# An antibody Fv against a Photobacterium DUF3010 family protein

## The starting design

The target was a DUF3010 family protein from Photobacterium, possibly a single domain of it.

Target sequence: MKIFAVELKGNEAFLCLLSLNQGMFSIPDCRSQKLVLNNAFDNEQMRHFQKTFQKLVEDYQVEKVVIKTRETRGKQAGSAESFKMETAIQLIQDLDVAFISNADIKQKLKHNPLSIDFRGTGLRQFQENAFVAGYAFLSK

Starting Fv: VH: EVQLVESGGGLVQPGGSLRLSCAASGFTFSRYTMVWVRQAPGKGLEWVAFIIASSDDTYYADTMKGRFTISRDNSKNTLYLQMNSLRAEDTAVYYCTRLIELIQLLDVWGQGTLVTVSS VL: DIQMTQSPSSLSASVGDRVTITCSASSSVDHIYWYQQKPGKSPKPWIYRTSNLESGVPSRFSGSGSGTDFTLTISSLQPEDFATYYCQHFDGNSITFGQGTKVEIK

Predicted structure:
């Protein structure tokens, strides 16, 4: 299964392409490590974000998008832009979107510790949370 | 310190059998895919088999299928290679190595154990 | 299975020379790996995911390439670099090595 793991933070979507085939994890190449929503009050910027994301899903033959959840209320709530980006992704036609919480990630990592330091992956540092979310989602 | 130590090599006649062992230390053995690679004298590296950590599924190079069996005992931190119907072309140094699945790297190698198949 | 062909099979070079070793895959691959082996020793991981140097590998080494064609380059050959270098690919079901390139002192 090839997935696109996503962390939505501020006006940025951090991306990580991950694959699990026959019990074997891999990190396929991806041309984009993040997408930026420049102005969430501009309809064309929202459509451009959605179209760009959809293009990545199609080009890399992604089977499922996994979004790391965030709080909707309170001091640590996600930005308004993050929920707009999430909605734009959810509304892409025929796209399978799943969600994973911090609690689920923590539980999965407890039973499935990472075998390497994140720095050894070759991913950008800002992708770490997306990577860990995707790894946890694919783990048993 | 991460270590892999092979044993069980030796001189064996054609048609014979031999079981290689690889003792692992310094890491959580059960979490890693383990691999056998061999090298005939004066020749290049040749993959033999691997066993996946999460499923214990086994994979073999075509030339070893049906003759060799990879297995592991996680309670003993030991990888095995059962070699049957041995031929002269199986003469090689056999290496145990660890696969880092996420980056697909063979990062730790043992010193190797020599198997000689000769009359 | 994907075949990995290294070129040249061997080369002689002097200390200070720039050395390039190639690895060609029979079909497109995402990444390849490089291992260094000295006589009588086990292979050592050297370059992973095409261009990432393993810990302790000198910066004079570099890896590059995409598709079917990949290279290992030594910018200024040193005495400790005389070894055999193997490329490798992992396709999820099998592991394939190139035949090796021996780098010898001229």
């Amino acid at each position: 299964m090839k997935i696109f793991a996503v962390e939505l933070k501020g006006n940025e979507a951090f991306l990580c392409l991950l694959s699990l085939n026959q019990g074997m994890f891999s990190i396929p190449d991806c041309r984009s490590q993040k997408l930026v929503l420049n102005n969430a009050f501009d309809n064309e910027q929202m459509r451009h974000f959605q179209k760009t994301f959809q293009k990545l899903v199609e080009d890399y033959q992604v089977e499922k998008v996994v979004i790391k959840t965030r709080e909707t209320r309170g001091k640590q709530a996600g930005s308004a832009e993050s929920f707009k980006m999430e909605t734009a992704i959810q509304l892409i036609q025929d796209l399978d979107v799943a969600f994973i919480s911090n609690a689920d990630i923590k539980q999965k990592l407890k039973h499935n510790p990472l075998s390497i330091d994140f720095r050894g992956t070759g991913l950008r540092q800002f992708q770490e949370n997306a990577f860990v979310a995707g790894y946890a989602f694919l783990s048993k | 310190e991460v270590q892999l130590v092979e044993s069980g090599g030796g001189l064996v006649q054609p048609g014979g059998s031999l079981r290689l062992s690889c003792a692992a230390s310094g890491f959580t053995f059960s979490r890693y895919t383990m691999v056998w690679v061999r090298q005939a004298p004066g020749k290049g590296l040749e993959w033999v088999a691997f066993i996946i950590a999460s499923s214990d599924d086994t994979y073999y190079a075509d030339t070893m299928k049906g003759r060799f069996t990879i297995s592991r005992d996680n309670s003993k931190n030991t990888l095995y290679l059962q070699m049957n119907s041995l031929r002269a072309e199986d003469t090689a140094v056999y290496y145990c190595t660890r696969l880092i699945e996420l980056i697909q790297l063979l990062d730790v190698w043992g010193q190797g154990t020599l198997v000689t198949v000769s009359s | 299975d994907i075949q990995m062909t290294q070129s040249p099979s061997s080369l002689s070079a002097s200390v200070g020379d720039r050395v390039t070793i190639t690895c060609s895959a029979s079909s497109s691959v995402d990444h390849i790996y490089w291992y260094q082996q000295k006589p009588g020793k086990s292979p050592k991981p050297w370059i992973y995911r095409t261009s990432n140097l393993e810990s302790g590998v000198p910066s004079r080494f570099s890896g590059s390439g995409s598709g079917t064609d990949f290279t290992l380059t030594i910018s200024s050959l040193q005495p400790e670099d005389f070894a055999t270098y193997y490329c490798q690919h992992f396709d999820g079901n099998s592991i394939t090595f190139g035949q090796g390139t021996k780098v010898e002192i001229k």

All structures and effects on binding here were computational predictions, not measurements. Binder residues carry H: or L: for the heavy or light chain, numbered sequentially along each, and target residues have no prefix.

The Fv sat across two stretches of the target. Along the first, H:Ile52, H:Leu99, H:Glu101 and L:Phe90 surrounded Met24, while H:Tyr59 hydrogen-bonded to Gln22 and H:Ser54 to the Gly23 backbone. L:Arg49 bonded to the Ile27 backbone and formed a salt bridge with Asp29, which L:His31 also engaged.

Along the second, H:Arg31, H:Tyr32 and H:Ile100 lay against Pro113, Ser115 and Ile116, and L:Tyr48 bonded to the Gly120 backbone. H:Leu102 spanned both stretches, touching Phe25, Ile116 and Phe131. This design was the first reference, and each variant was made from and compared with the best design so far.

## From Gln22 to Asp29

The first variant combined H:threonine 33 to isoleucine, H:isoleucine 52 to arginine and H:glutamate 101 to aspartate. The predicted effect on affinity was strongly detrimental. All three original residues lay near Met24, and the variant could not be placed reliably on the target. A long cation may have suited this nonpolar patch poorly, but no substitution could be singled out.

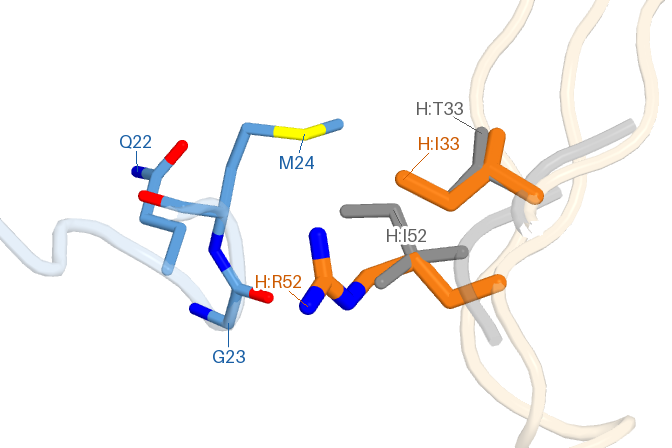
H:isoleucine 52 to arginine and H:threonine 33 to isoleucine, laid onto the earlier pose near Gln22, Gly23 and Met24, with old side chains gray, new ones orange and target residues blue. Dashes in these pictures mark polar contacts in a single prediction; the text goes by what most predictions agree on, which may be fewer bonds.

Against the target, L:asparagine 93 to leucine made for an essentially unchanged binder in the prediction. Both side chains only grazed Gln22 from CDR-L3, so polarity probably mattered little there.

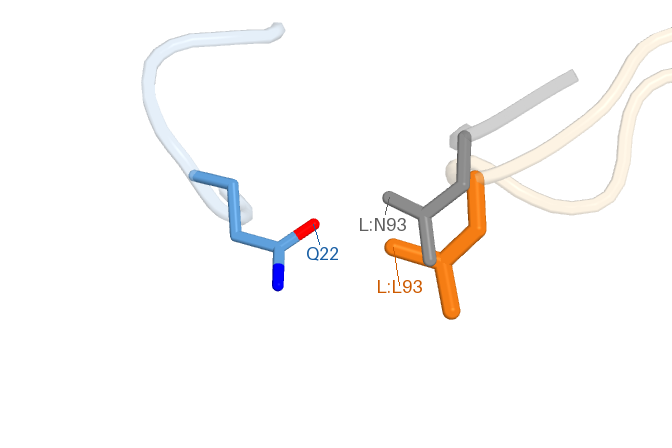
L:asparagine 93 to leucine, beside Gln22.

The substitution L:arginine 49 to tyrosine was predicted to make the Fv bind far worse. Arginine had reached both the Ile27 backbone and Asp29 from CDR-L2, whereas tyrosine left the binding position uncertain. A rigid, neutral ring presumably could not stand in for a flexible hydrogen-bond donor.

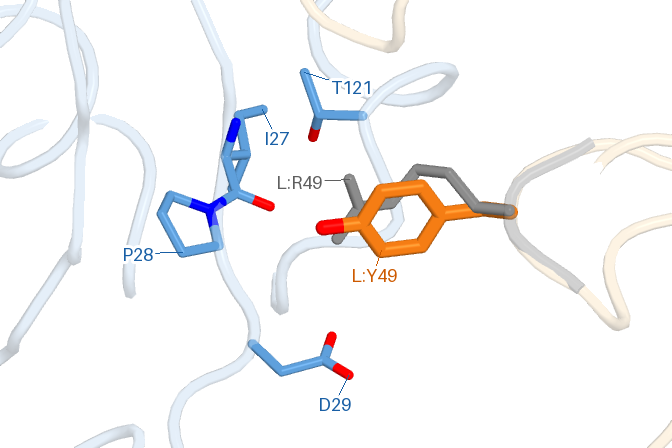
L:arginine 49 to tyrosine, laid onto the earlier pose near Ile27, Pro28, Asp29 and Thr121.

## Aromatic side chains at the interface

Once H:tyrosine 32 to phenylalanine, H:phenylalanine 50 to tryptophan and L:histidine 31 to phenylalanine were introduced, the modelled interaction strengthened greatly. H:Phe32 kept the Ser115 contact, H:Trp50 rested on Met24 where phenylalanine had only brushed it, and L:Phe31 gave up the hydrogen bond to Asp29 to lie against both Pro28 and Asp29.

Elsewhere, H:Glu101 bonded to the Phe25 backbone, H:Ile103 met Thr121, L:Asp30 met Asp29, and L:Arg49 lost its salt bridge. Better nonpolar contact may have outweighed the lost polar ones, though the credit could not be divided. This variant became the reference.

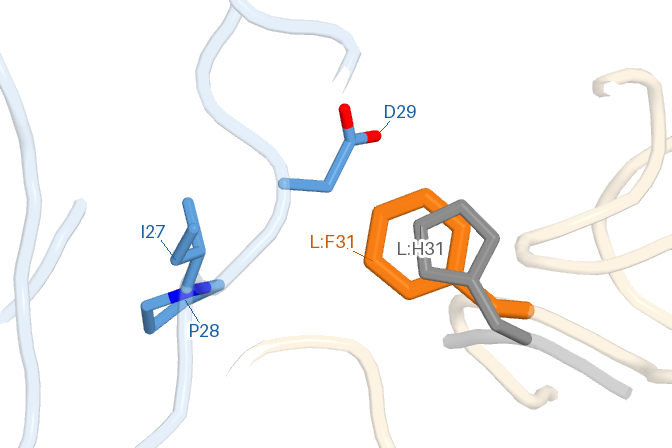
L:histidine 31 to phenylalanine, beside Ile27, Pro28 and Asp29.

For H:glutamate 101 to tryptophan, the expected effect on affinity was severely detrimental. Glutamate had touched Met24 and bonded to the Phe25 backbone, but with tryptophan no dependable complex emerged. The indole was probably too bulky and could not accept the same bond.

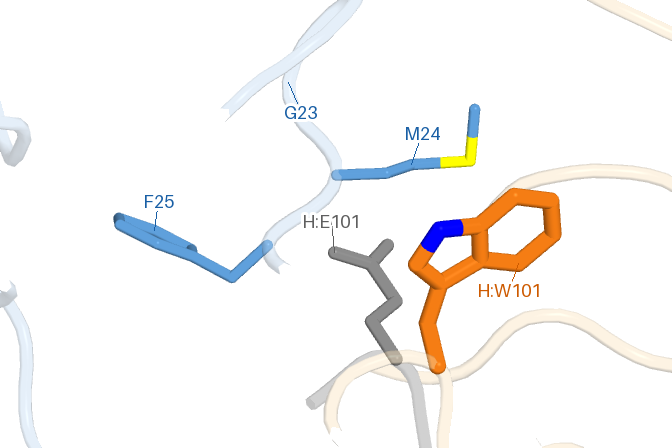
H:glutamate 101 to tryptophan, beside Gly23, Met24 and Phe25.

H:tryptophan 50 to alanine made for a binder of about the same predicted affinity. The Met24 contact vanished with the ring, suggesting that this CDR-H2 tryptophan contributed little to the earlier gain. It nevertheless stayed in the reference.

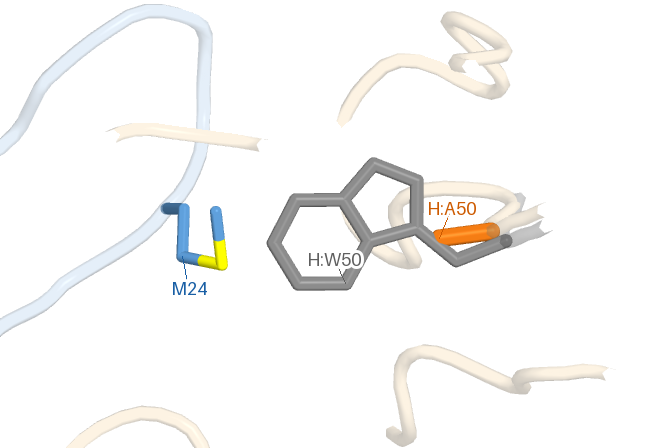
H:tryptophan 50 to alanine, beside Met24.

## In and around CDR-L2

With L:glutamate 54 to alanine, the Fv was computed to bind better. Neither residue made lasting contact with the target, so the contacts did not explain the gain. The alanine was carried into the new reference.

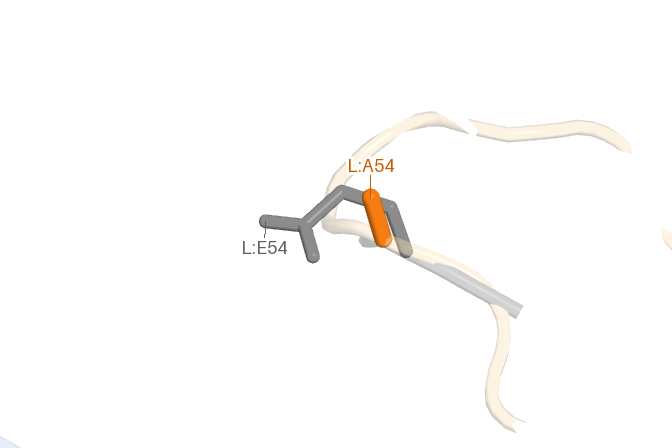
L:glutamate 54 to alanine, with no target residue close enough to draw.

Once L:tyrosine 48 to phenylalanine was introduced, the predicted interaction weakened. The ring of this framework residue still lay against Gly120, but its hydrogen bond to that backbone was gone, implicating the missing hydroxyl.

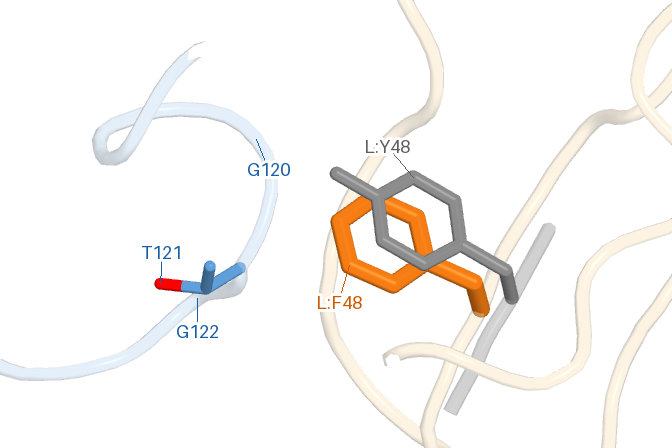
L:tyrosine 48 to phenylalanine, beside Gly120, Thr121 and Gly122.

## Around Met24 and the adjoining strand

Taken alone, H:glutamate 101 to aspartate had a beneficial effect on modelled affinity. In the reference at this stage, glutamate touched only Met24. Aspartate touched Phe25 as well and bonded to its backbone, perhaps because the shorter side chain fitted the strand more closely.

The gain came despite H:Ser54 losing its Gly23 bond and L:Asp30 sitting near the like-charged Asp29. This variant became the reference, and it suggested that aspartate had not been the trouble in the first variant.

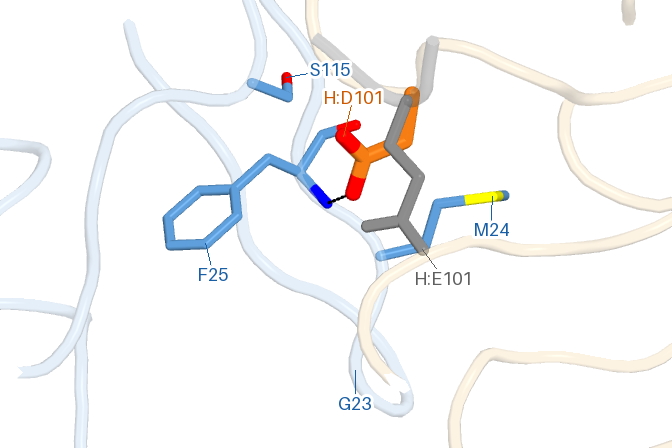
H:glutamate 101 to aspartate, beside Gly23, Met24, Phe25 and Ser115.

H:isoleucine 52 to lysine made for a much worse binder in the model. Isoleucine had covered Gly23 and Met24, while lysine merely skimmed Gln22. Like the earlier arginine, it brought a long cation to a largely nonpolar spot.

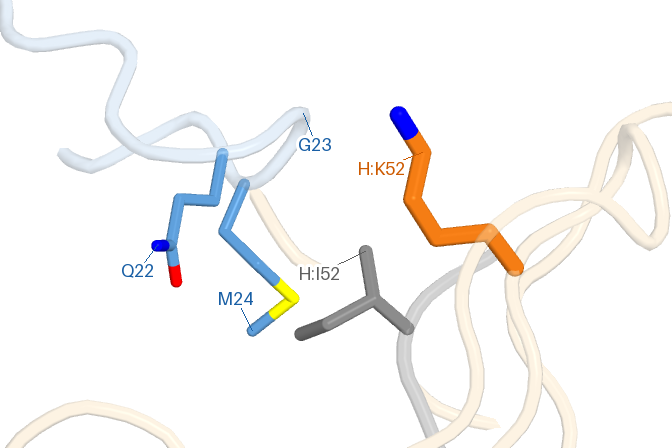
H:isoleucine 52 to lysine, beside Gln22, Gly23 and Met24.

H:isoleucine 52 to serine was expected to leave binding about the same. Serine also gave up Gly23 and Met24 and only skimmed Gln22. H:Asp57 and H:Tyr59 settled against Gln22, while H:Ile103 left Thr121. Lysine's penalty therefore probably came from its charge or length more than from the lost contacts. Isoleucine was retained.

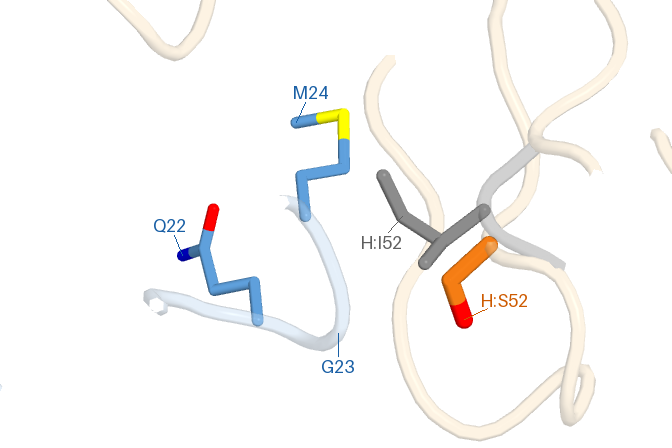
H:isoleucine 52 to serine, beside Gln22, Gly23 and Met24.

Once H:tryptophan 50 to alanine, H:tyrosine 59 to alanine and L:arginine 49 to glutamate were introduced together, the computed interaction weakened sharply. The original residues had engaged Met24, Gln22 and Ile27, respectively, and the variant found no convincing placement. H:Ala50 had been tolerated alone, so suspicion fell on the other substitutions. Both removed hydrogen-bonding groups, and glutamate also reversed a charge near Asp29.

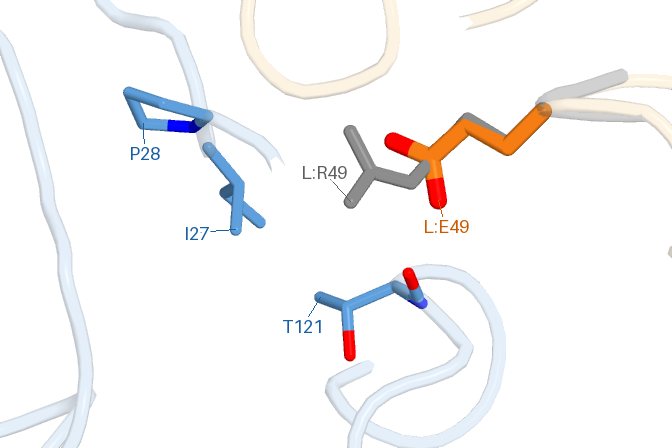
L:arginine 49 to glutamate, laid onto the earlier pose near Ile27, Pro28 and Thr121.

## CDR-H3 and the neighbouring loops

The predicted effect of H:leucine 102 to lysine on affinity was strongly detrimental. Leucine had nestled among Phe25, Ile27, Ile116 and Phe131, and lysine left the complex poorly defined. Burying a charge in that hydrophobic pocket was the likely cost.

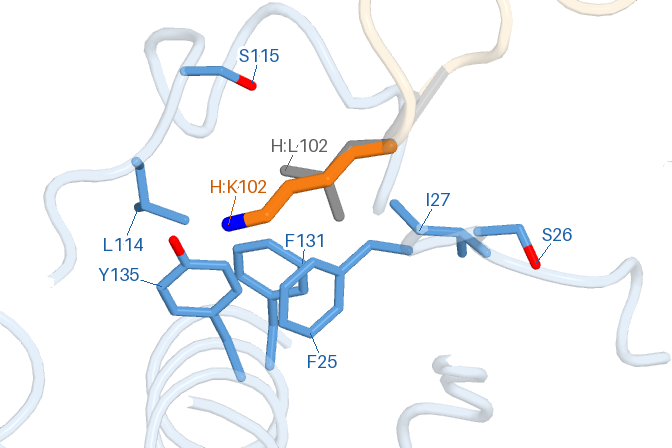
H:leucine 102 to lysine, laid onto the earlier pose near Phe25, Ser26, Ile27, Leu114, Ser115, Phe131 and Tyr135.

H:leucine 102 to phenylalanine made for a worse predicted binder. The ring kept leucine's partners and reached Leu18, Leu114 and Tyr135, while its backbone bonded to those of Phe25 and Ile27. H:Ser54 regained its Gly23 bond, but H:Ile52 left Met24 and L:Asp30 left Asp29. The larger residue may have shifted the Fv, and its extra contacts did not mean a better fit.

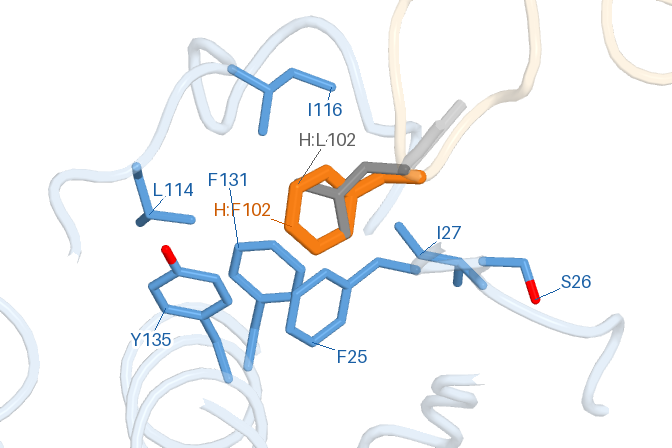
H:leucine 102 to phenylalanine, beside Phe25, Ser26, Ile27, Leu114, Ile116, Phe131 and Tyr135.

Together, H:serine 54 to valine, H:aspartate 101 to glutamate and L:phenylalanine 90 to valine were computed to make the Fv bind worse. Neither residue at H:54 held a contact, although H:Ser55 gained a bond to the Gln22 backbone. H:Glu101 kept Met24 and the Phe25 backbone bond but lost its close fit against Phe25, and L:Val90 no longer reached Met24. The result agreed with the preference for aspartate, while leaving the role of L:Phe90 unresolved.

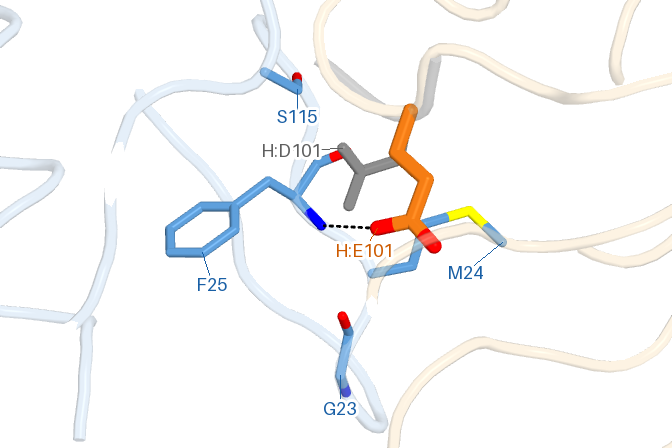
H:aspartate 101 to glutamate, beside Gly23, Met24, Phe25 and Ser115.

Once H:leucine 99 to proline was introduced, the modelled interaction weakened greatly. Proline sat closer against Met24 than leucine now did, H:Tyr59 leaned on Gln22, and H:Leu102 gained a backbone bond to Ile27. However, H:Ile52 and H:Asp101 lost Met24, and H:Ile103 lost Ile116. Proline's constrained backbone may have reshaped CDR-H3.

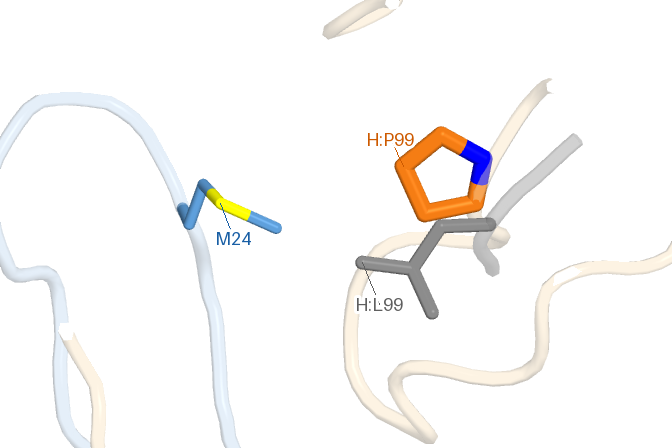
H:leucine 99 to proline, beside Met24.

For L:arginine 49 to asparagine, the expected effect on affinity was severely detrimental. The shorter residue lost Ile27 and bonded to the Thr121 backbone instead. H:Ile103 left Thr121, H:Tyr59 leaned on Gln22, and L:Asp30 moved away from Asp29. Since the reference had improved without the salt bridge, arginine's value probably lay in its reach to the Ile27 backbone.

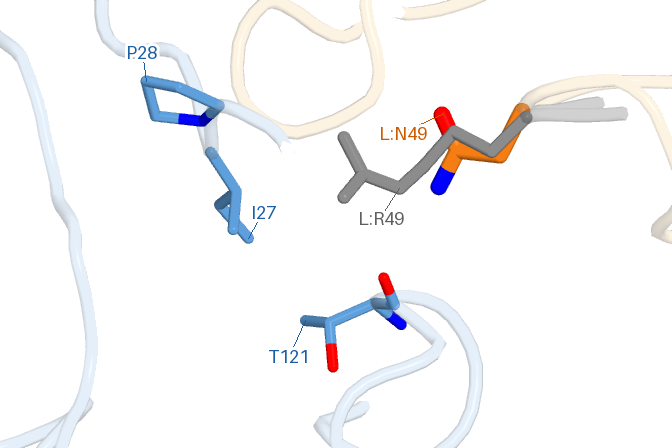
L:arginine 49 to asparagine, beside Ile27, Pro28 and Thr121.

## What the target wanted from a binder

The best design was the reference carrying H:Phe32, H:Trp50, H:Asp101, L:Phe31 and L:Ala54. It had a confidently modelled interface and was predicted to bind far better than the start.

Final Fv: VH: EVQLVESGGGLVQPGGSLRLSCAASGFTFSRFTMVWVRQAPGKGLEWVAWIIASSDDTYYADTMKGRFTISRDNSKNTLYLQMNSLRAEDTAVYYCTRLIDLIQLLDVWGQGTLVTVSS VL: DIQMTQSPSSLSASVGDRVTITCSASSSVDFIYWYQQKPGKSPKPWIYRTSNLASGVPSRFSGSGSGTDFTLTISSLQPEDFATYYCQHFDGNSITFGQGTKVEIK

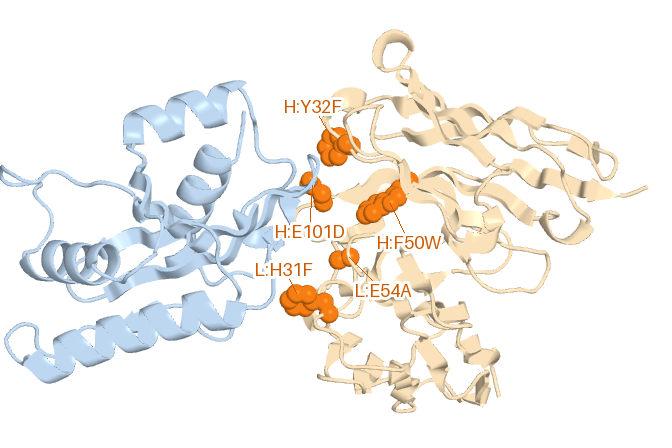
The whole final complex, with the target pale blue, the binder pale orange and the side chains that differ from the start as orange spheres.

The predictions favored a medium-sized aliphatic residue at H:102, with leucine filling the pocket of Phe25, Ile27, Ile116 and Phe131. Around it, they favored hydrogen bonds to the target's backbone: a short carboxylate at H:101 for Phe25, arginine at L:49 for Ile27, and a tyrosine hydroxyl at L:48 for Gly120. They also preferred alanine to glutamate at L:54. Phenylalanines at H:32 and L:31 were supported only as part of a combination, and H:50 and L:93 tolerated the changes tried.

The predictions disfavored a charge or an aromatic ring at H:102, tryptophan at H:101, proline at H:99, long cations at H:52 and every tested replacement of L:Arg49.